Engineer: The surface our minibinder covers is a set of helices on a putative zinc-finger domain-containing protein from Neisseria.

The target sequence is: MLIKCKEACRLLSEQQDRPLSVQEQITLRLHLTYCSHCRKYSRQMQQISDSMEEWLKHLSEEHKK

The 84-residue starting binder is: PSEAIEIIKKEGEKLFNIFKQINKQTDEEEAKKLMEEFKKVANELIKELEEQGPEDALKELLEEAKDLIEKALKVFGNKLKMFN

How do they meet?

Analyst: Every structure and binding outcome here is a computed prediction, with nothing measured in an assay. The binder's first and third helices lie along a largely hydrophobic stripe formed by target Y41, M45, I48, M52, W55, L56 and L59. Target H63 sits at one end, and C9, H37 and C38 at the other, near the polar S13 and D17. Each step makes one or more swaps in the parent sequence, meaning the best design so far.

Engineer: In binder helix 3, E64 hydrogen-bonds to target H58, and K81 rests against target H37. Is E64W with K81N an upgrade?

Analyst: No, it is predicted to be more of a sidegrade, so the parent sequence stays. W64 hydrogen-bonds to target S51 and lies against E54, W55 and H58, while N81 still meets target H37. Binder K79 loses its hydrogen bond to target Y41, which may offset the added contact.

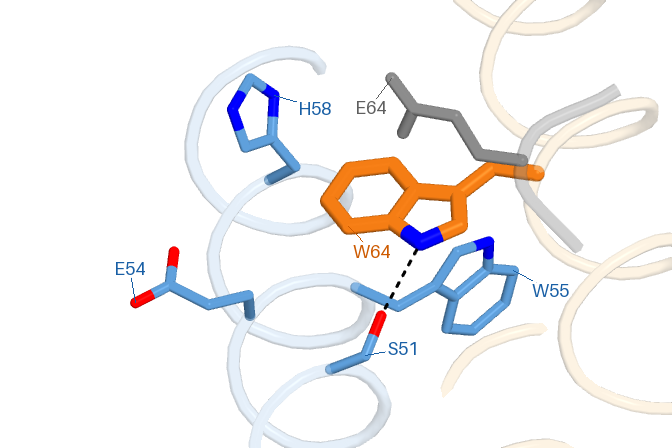
E64W beside target S51, E54, W55 and H58, with the old side chain gray, the new one orange and target residues blue. Here and below, any dashes link polar atoms that lie close in one sampled model; a bond that most other predictions lack is treated as absent in the text.

Engineer: In binder helix 1, I5 touches target L59 and H63, and K9 touches target L59. What happens to binding if we go with I5S and K9L?

Analyst: Predicted binding improves, and both swaps enter the parent sequence. S5 hydrogen-bonds to target H63, and L9 covers target L59, S60 and H63. Leucine probably suits this partly nonpolar patch better than a charged lysine, though this step cannot divide the credit.

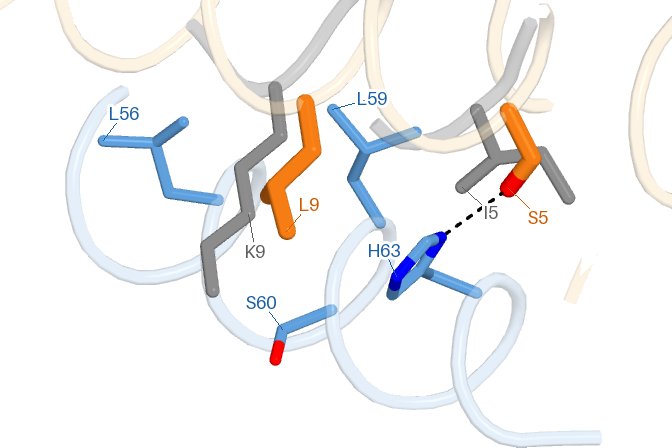
I5S and K9L with target L56, L59, S60 and H63.

Engineer: Binder K79, in helix 3, lies against target Y41 and hydrogen-bonds to it. Tell me whether K79T leaves binding better or worse than in the parent sequence.

Analyst: Far worse, by prediction, so K79 stays. T79 only grazes target Y41. A short, branched threonine probably cannot span the gap that lysine crosses, and it is also less comfortable in a helix.

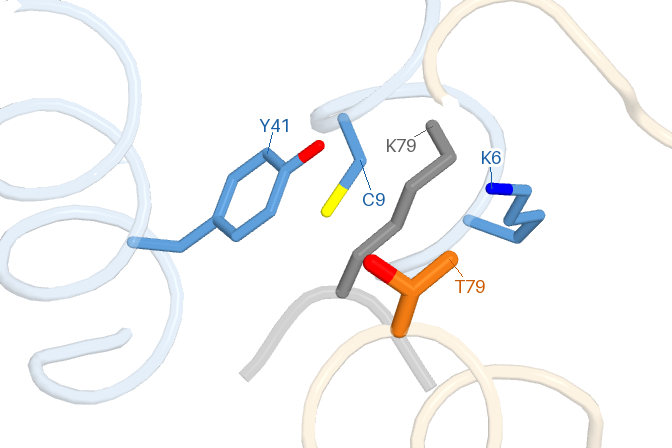
K79T with target K6, C9 and Y41.

Engineer: Further along, binder K81 touches target H37. Binder M82 nestles among target A8, C9, C38 and Y41, with a backbone-to-backbone hydrogen bond to K6. Report the expected outcome of K81A with M82S.

Analyst: Likely impaired relative to the parent sequence, so neither is kept. Neither new residue holds a lasting contact with the target. Emptying the methionine's pocket is a plausible cause, but K81A could contribute.

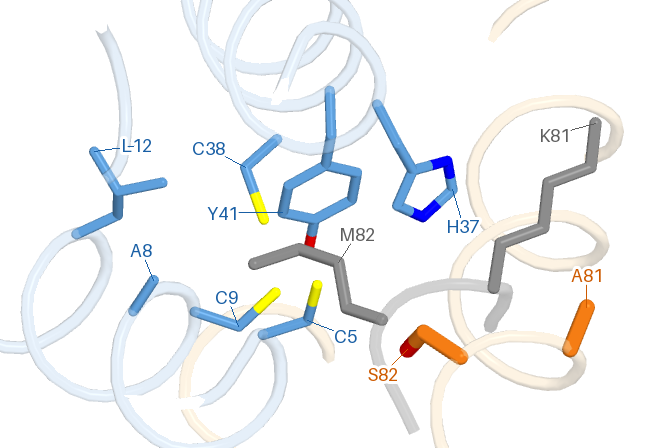
K81A and M82S with target A8, C9, H37, C38 and Y41.

Engineer: Binder K24, ending helix 1, has a salt bridge with target D17, a backbone hydrogen bond to S13 and contact with Q16. Is K24R an upgrade?

Analyst: No, a sidegrade in the prediction, and K24 remains. Arginine keeps the links to target D17 and S13, suggesting that either long, positive side chain serves here.

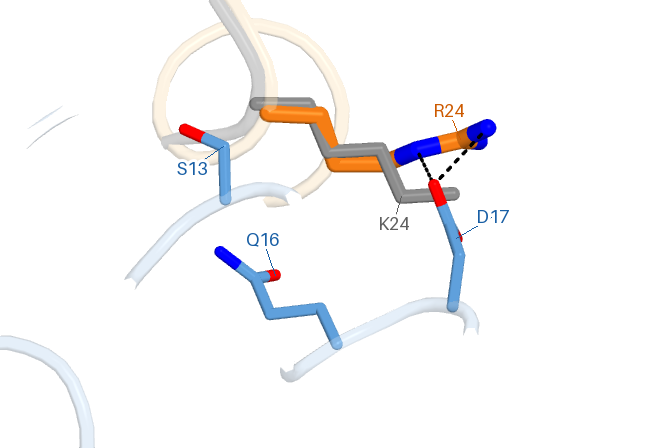
K24R with target S13, Q16 and D17.

Engineer: Binder L9 covers target L59, S60 and H63, while A65 in binder helix 3 touches target W55. What happens with L9K and A65W?

Analyst: Modelled binding gets weaker, and both are dropped. K9 merely brushes target L56, L59 and S60, and binder S5 loses its hydrogen bond to target H63. W65 reaches target M52 as well as W55. The looser helix 1 contact may be responsible, though the tryptophan's bulk could also cost something.

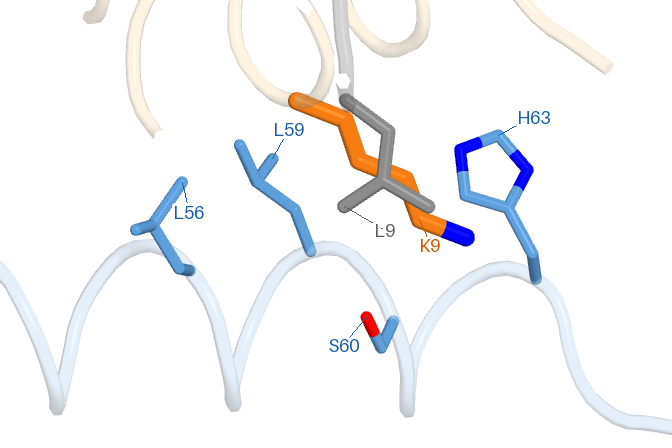
L9K with target L56, L59, S60 and H63.

Engineer: Binder I8, in helix 1, leans on target L59, and K24 pairs with target D17. Tell me whether I8T with K24F leaves binding better or worse.

Analyst: Worse, as computed, so the parent sequence stands. T8 still touches target L59, and F24 keeps target S13 and Q16 but cannot form the salt bridge. Either the lost charge or the more polar residue at position 8 could explain it.

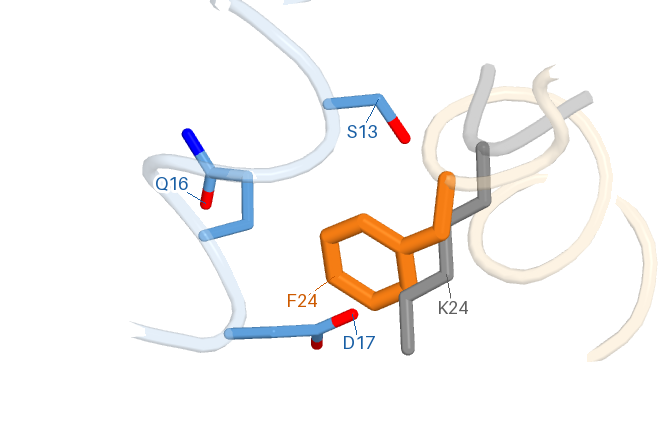
K24F with target S13, Q16 and D17.

Engineer: In the current parent sequence, binder E64 rests against target W55. Report the expected outcome of E64A.

Analyst: Likely comparable, and E64 is retained. Alanine hardly reaches target W55. Since tryptophan here, alongside K81N, also makes little difference, this position seems to contribute little.

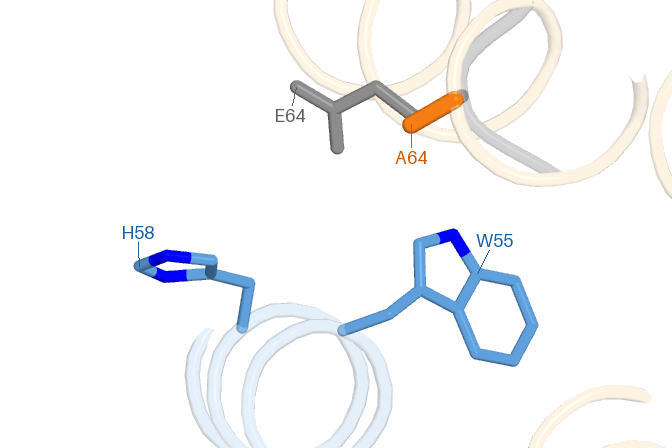
E64A with target W55 and H58.

Engineer: Binder K24 pairs with target D17, and M82 fills the pocket by target C9, C38 and Y41. Is K24R with M82S an upgrade?

Analyst: No, a predicted downgrade, and it is set aside. R24 preserves the salt bridge, but S82 only skims target K6, C9 and H37, without the backbone hydrogen bond. Because K24R alone is about neutral, M82S is the likelier cause.

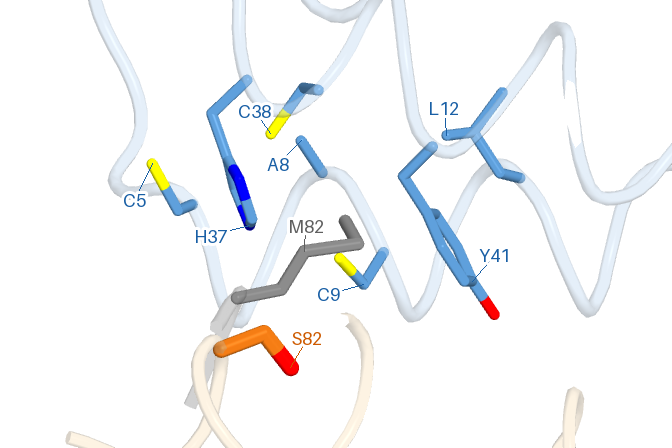
M82S with target A8, C9, H37, C38 and Y41.

Engineer: With binder L9 on target L59, S60 and H63, and binder M82 in its pocket, what happens if we go with L9K and M82I?

Analyst: Binding is expected to weaken, so neither carries forward. K9 holds only target L59. I82 touches target C5 and Y41 but gives up A8, C9, C38 and the bond to K6. Both ends of the interface lose contact, and either could account for the decline.

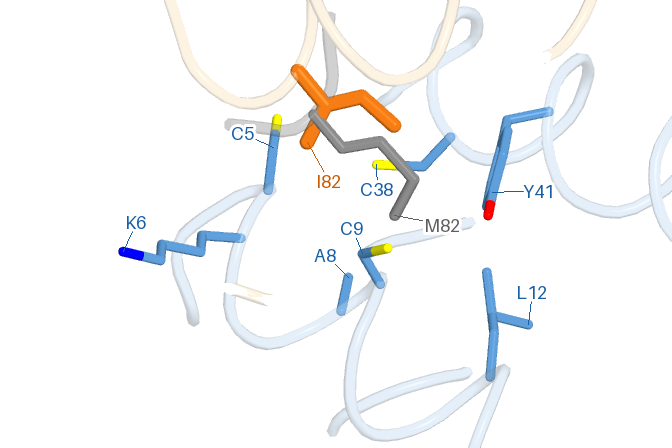
M82I with target C5, K6, C9, C38 and Y41.

Engineer: Take binder M82 alone, with its contacts to target K6, A8, C9, C38 and Y41. Does M82Y leave binding better or worse?

Analyst: Worse in the prediction, so methionine stays. Y82 meets target C5, H37, C38 and Y41 and hydrogen-bonds to the H37 backbone, but loses K6, A8 and C9. A rigid ring probably cannot settle where the flexible methionine does.

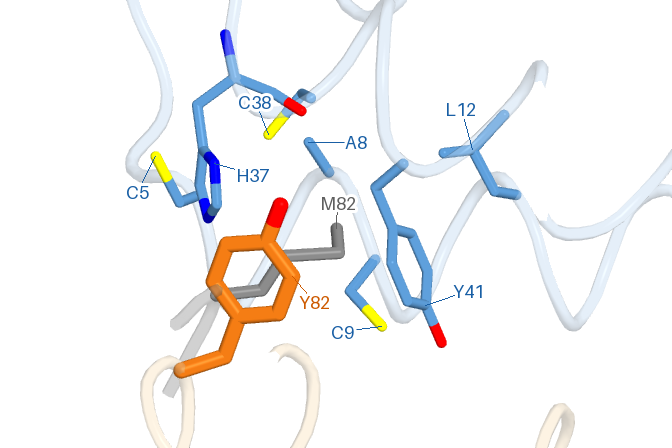
M82Y with target C5, C9, H37, C38 and Y41.

Engineer: Binder N23, in helix 1, has hydrogen bonds to target Q16 and Y41 and lies against Y41 and M45. Report the expected outcome of N23L.

Analyst: Likely improved, and N23L joins the parent sequence. L23 touches target M45 and makes a backbone hydrogen bond to S13. Another backbone bond to target S13 passes from binder K24 to Q25. A nonpolar neighbor may suit target M45 better, since burying asparagine means stripping away water, a cost its hydrogen bonds may not repay.

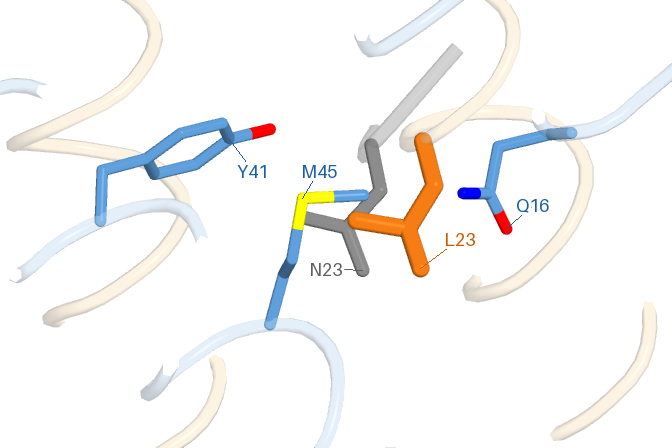
N23L with target Q16, Y41 and M45.

Engineer: In this new parent sequence, binder M82 still bonds to target K6 and sits among A8, C9, C38 and Y41. Is M82Y an upgrade here?

Analyst: No, the prediction is a large downgrade, and M82 stays. Y82 touches target C5, C38 and Y41, again losing K6, A8 and C9, and this time has no bond to H37. The repeated loss suggests that shape matters in this pocket.

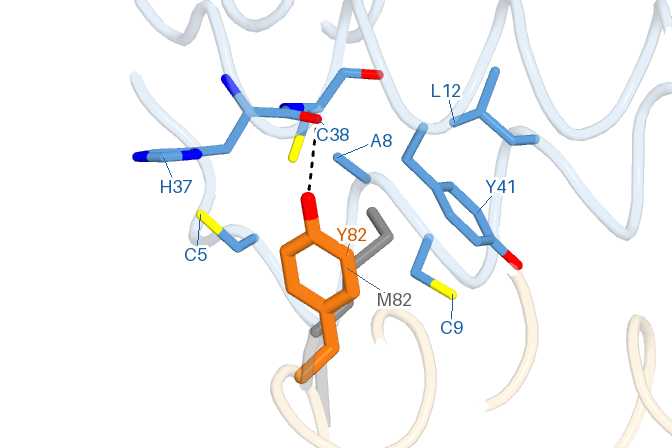
M82Y with target C5, A8, C9, C38 and Y41.

Engineer: Binder N78, in helix 3, touches target H37 and Y41 and hydrogen-bonds to Q44. What happens with N78M?

Analyst: Computed binding improves, so the parent sequence takes M78. It gives up the bond to target Q44, lies along H37, K40 and Y41, and makes a backbone hydrogen bond to H37. Binder M82 also gains contact with target H37. Methionine plausibly molds itself to the rings and the lysine's hydrocarbon stem.

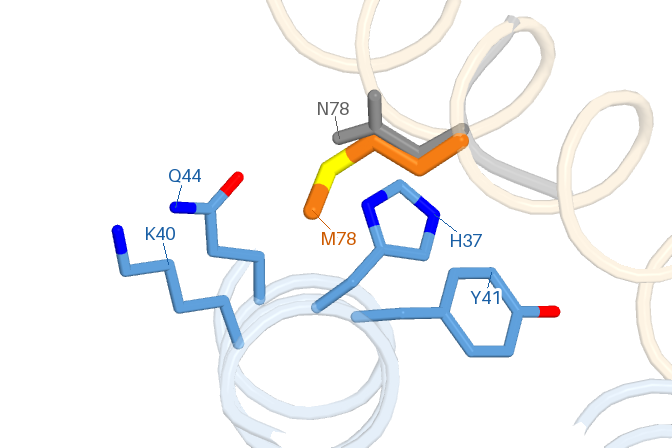
N78M with target H37, K40 and Y41.

Engineer: Binder F16, in helix 1, spreads over target S49, M52, E53 and L56. Tell me whether F16I leaves binding better or worse.

Analyst: Neither; predicted binding looks about equal, and F16 remains. I16 keeps target M52 and L56, while binder K20 gains a salt bridge with target E53. The remaining hydrophobic contact may be enough, or the new charge pair may compensate.

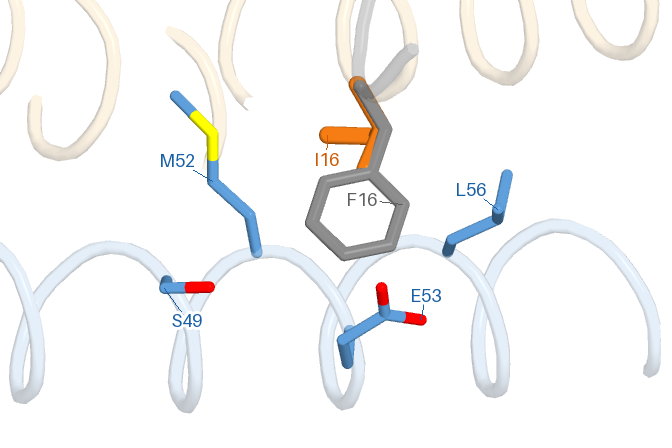
F16I with target S49, M52, E53 and L56.

Engineer: Binder L9 still covers target L59, S60 and H63. Report the expected outcome of L9K alone.

Analyst: Likely impaired, so L9 stays. K9 retains only target L59, and binder E6 loses touch with target H63. This isolates position 9 and supports the idea that leucine's broader nonpolar contact contributes to the earlier gain from I5S with K9L.

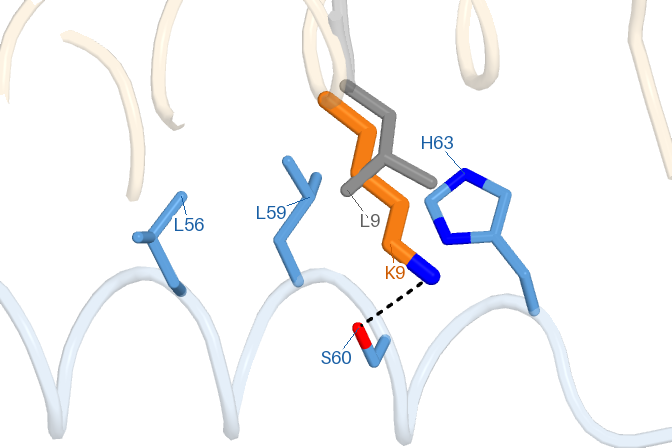
L9K with target L56, L59, S60 and H63.

Engineer: Binder M78 lies along target H37, K40 and Y41, with a backbone bond to H37. Is M78F an upgrade?

Analyst: No, it is modelled as a steep downgrade, and M78 is kept. F78 meets target K40, Y41 and Q44 but loses H37. Binder K79 also loses target C9 and S13, though it gains a hydrogen bond to Y41. The stiff ring may push this part of the helix out of place.

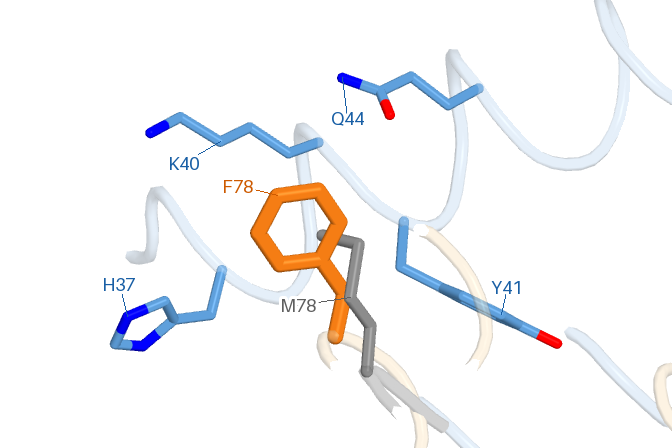
M78F with target H37, K40, Y41 and Q44.

Engineer: Which design comes out best overall?

Analyst: The one carrying I5S, K9L, N23L and N78M, which is predicted to bind far better than the start, with a confidently modelled interface.

Its sequence is: PSEASEIILKEGEKLFNIFKQILKQTDEEEAKKLMEEFKKVANELIKELEEQGPEDALKELLEEAKDLIEKALKVFGMKLKMFN

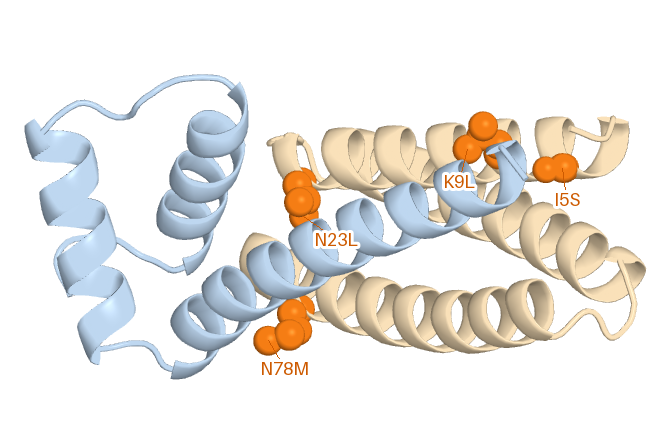
The whole final complex, with the target pale blue, the binder pale orange and side chains that differ from the start as orange spheres.

Engineer: So what does this target want from a binder?

Analyst: The predictions favor a hydrophobic center with closely fitted ends. Binder F16, F19, L61 and L68 cover the stripe around target M52 and W55. Of these, only position 16 is varied, and isoleucine does about as well there.

At one end, they favor leucine at binder position 9 against target L59, S60 and H63, accompanied by binder S5, whose separate value is unknown. Toward the other, they favor leucine at 23 beside target M45, flexible methionines at 78 and 82 around target H37 and Y41, and a long lysine at 79. Lysine or arginine at 24 suits target D17, while position 64 appears tolerant.

They argue against lysine at 9, threonine at 79, phenylalanine at 78 and tyrosine at 82. Serine or isoleucine at 82 and loss of the charge at 24 also look unfavorable, though that evidence comes from paired swaps. Nonpolar side chains are expected to help where their shape fits, and extra bulk is no substitute for that fit.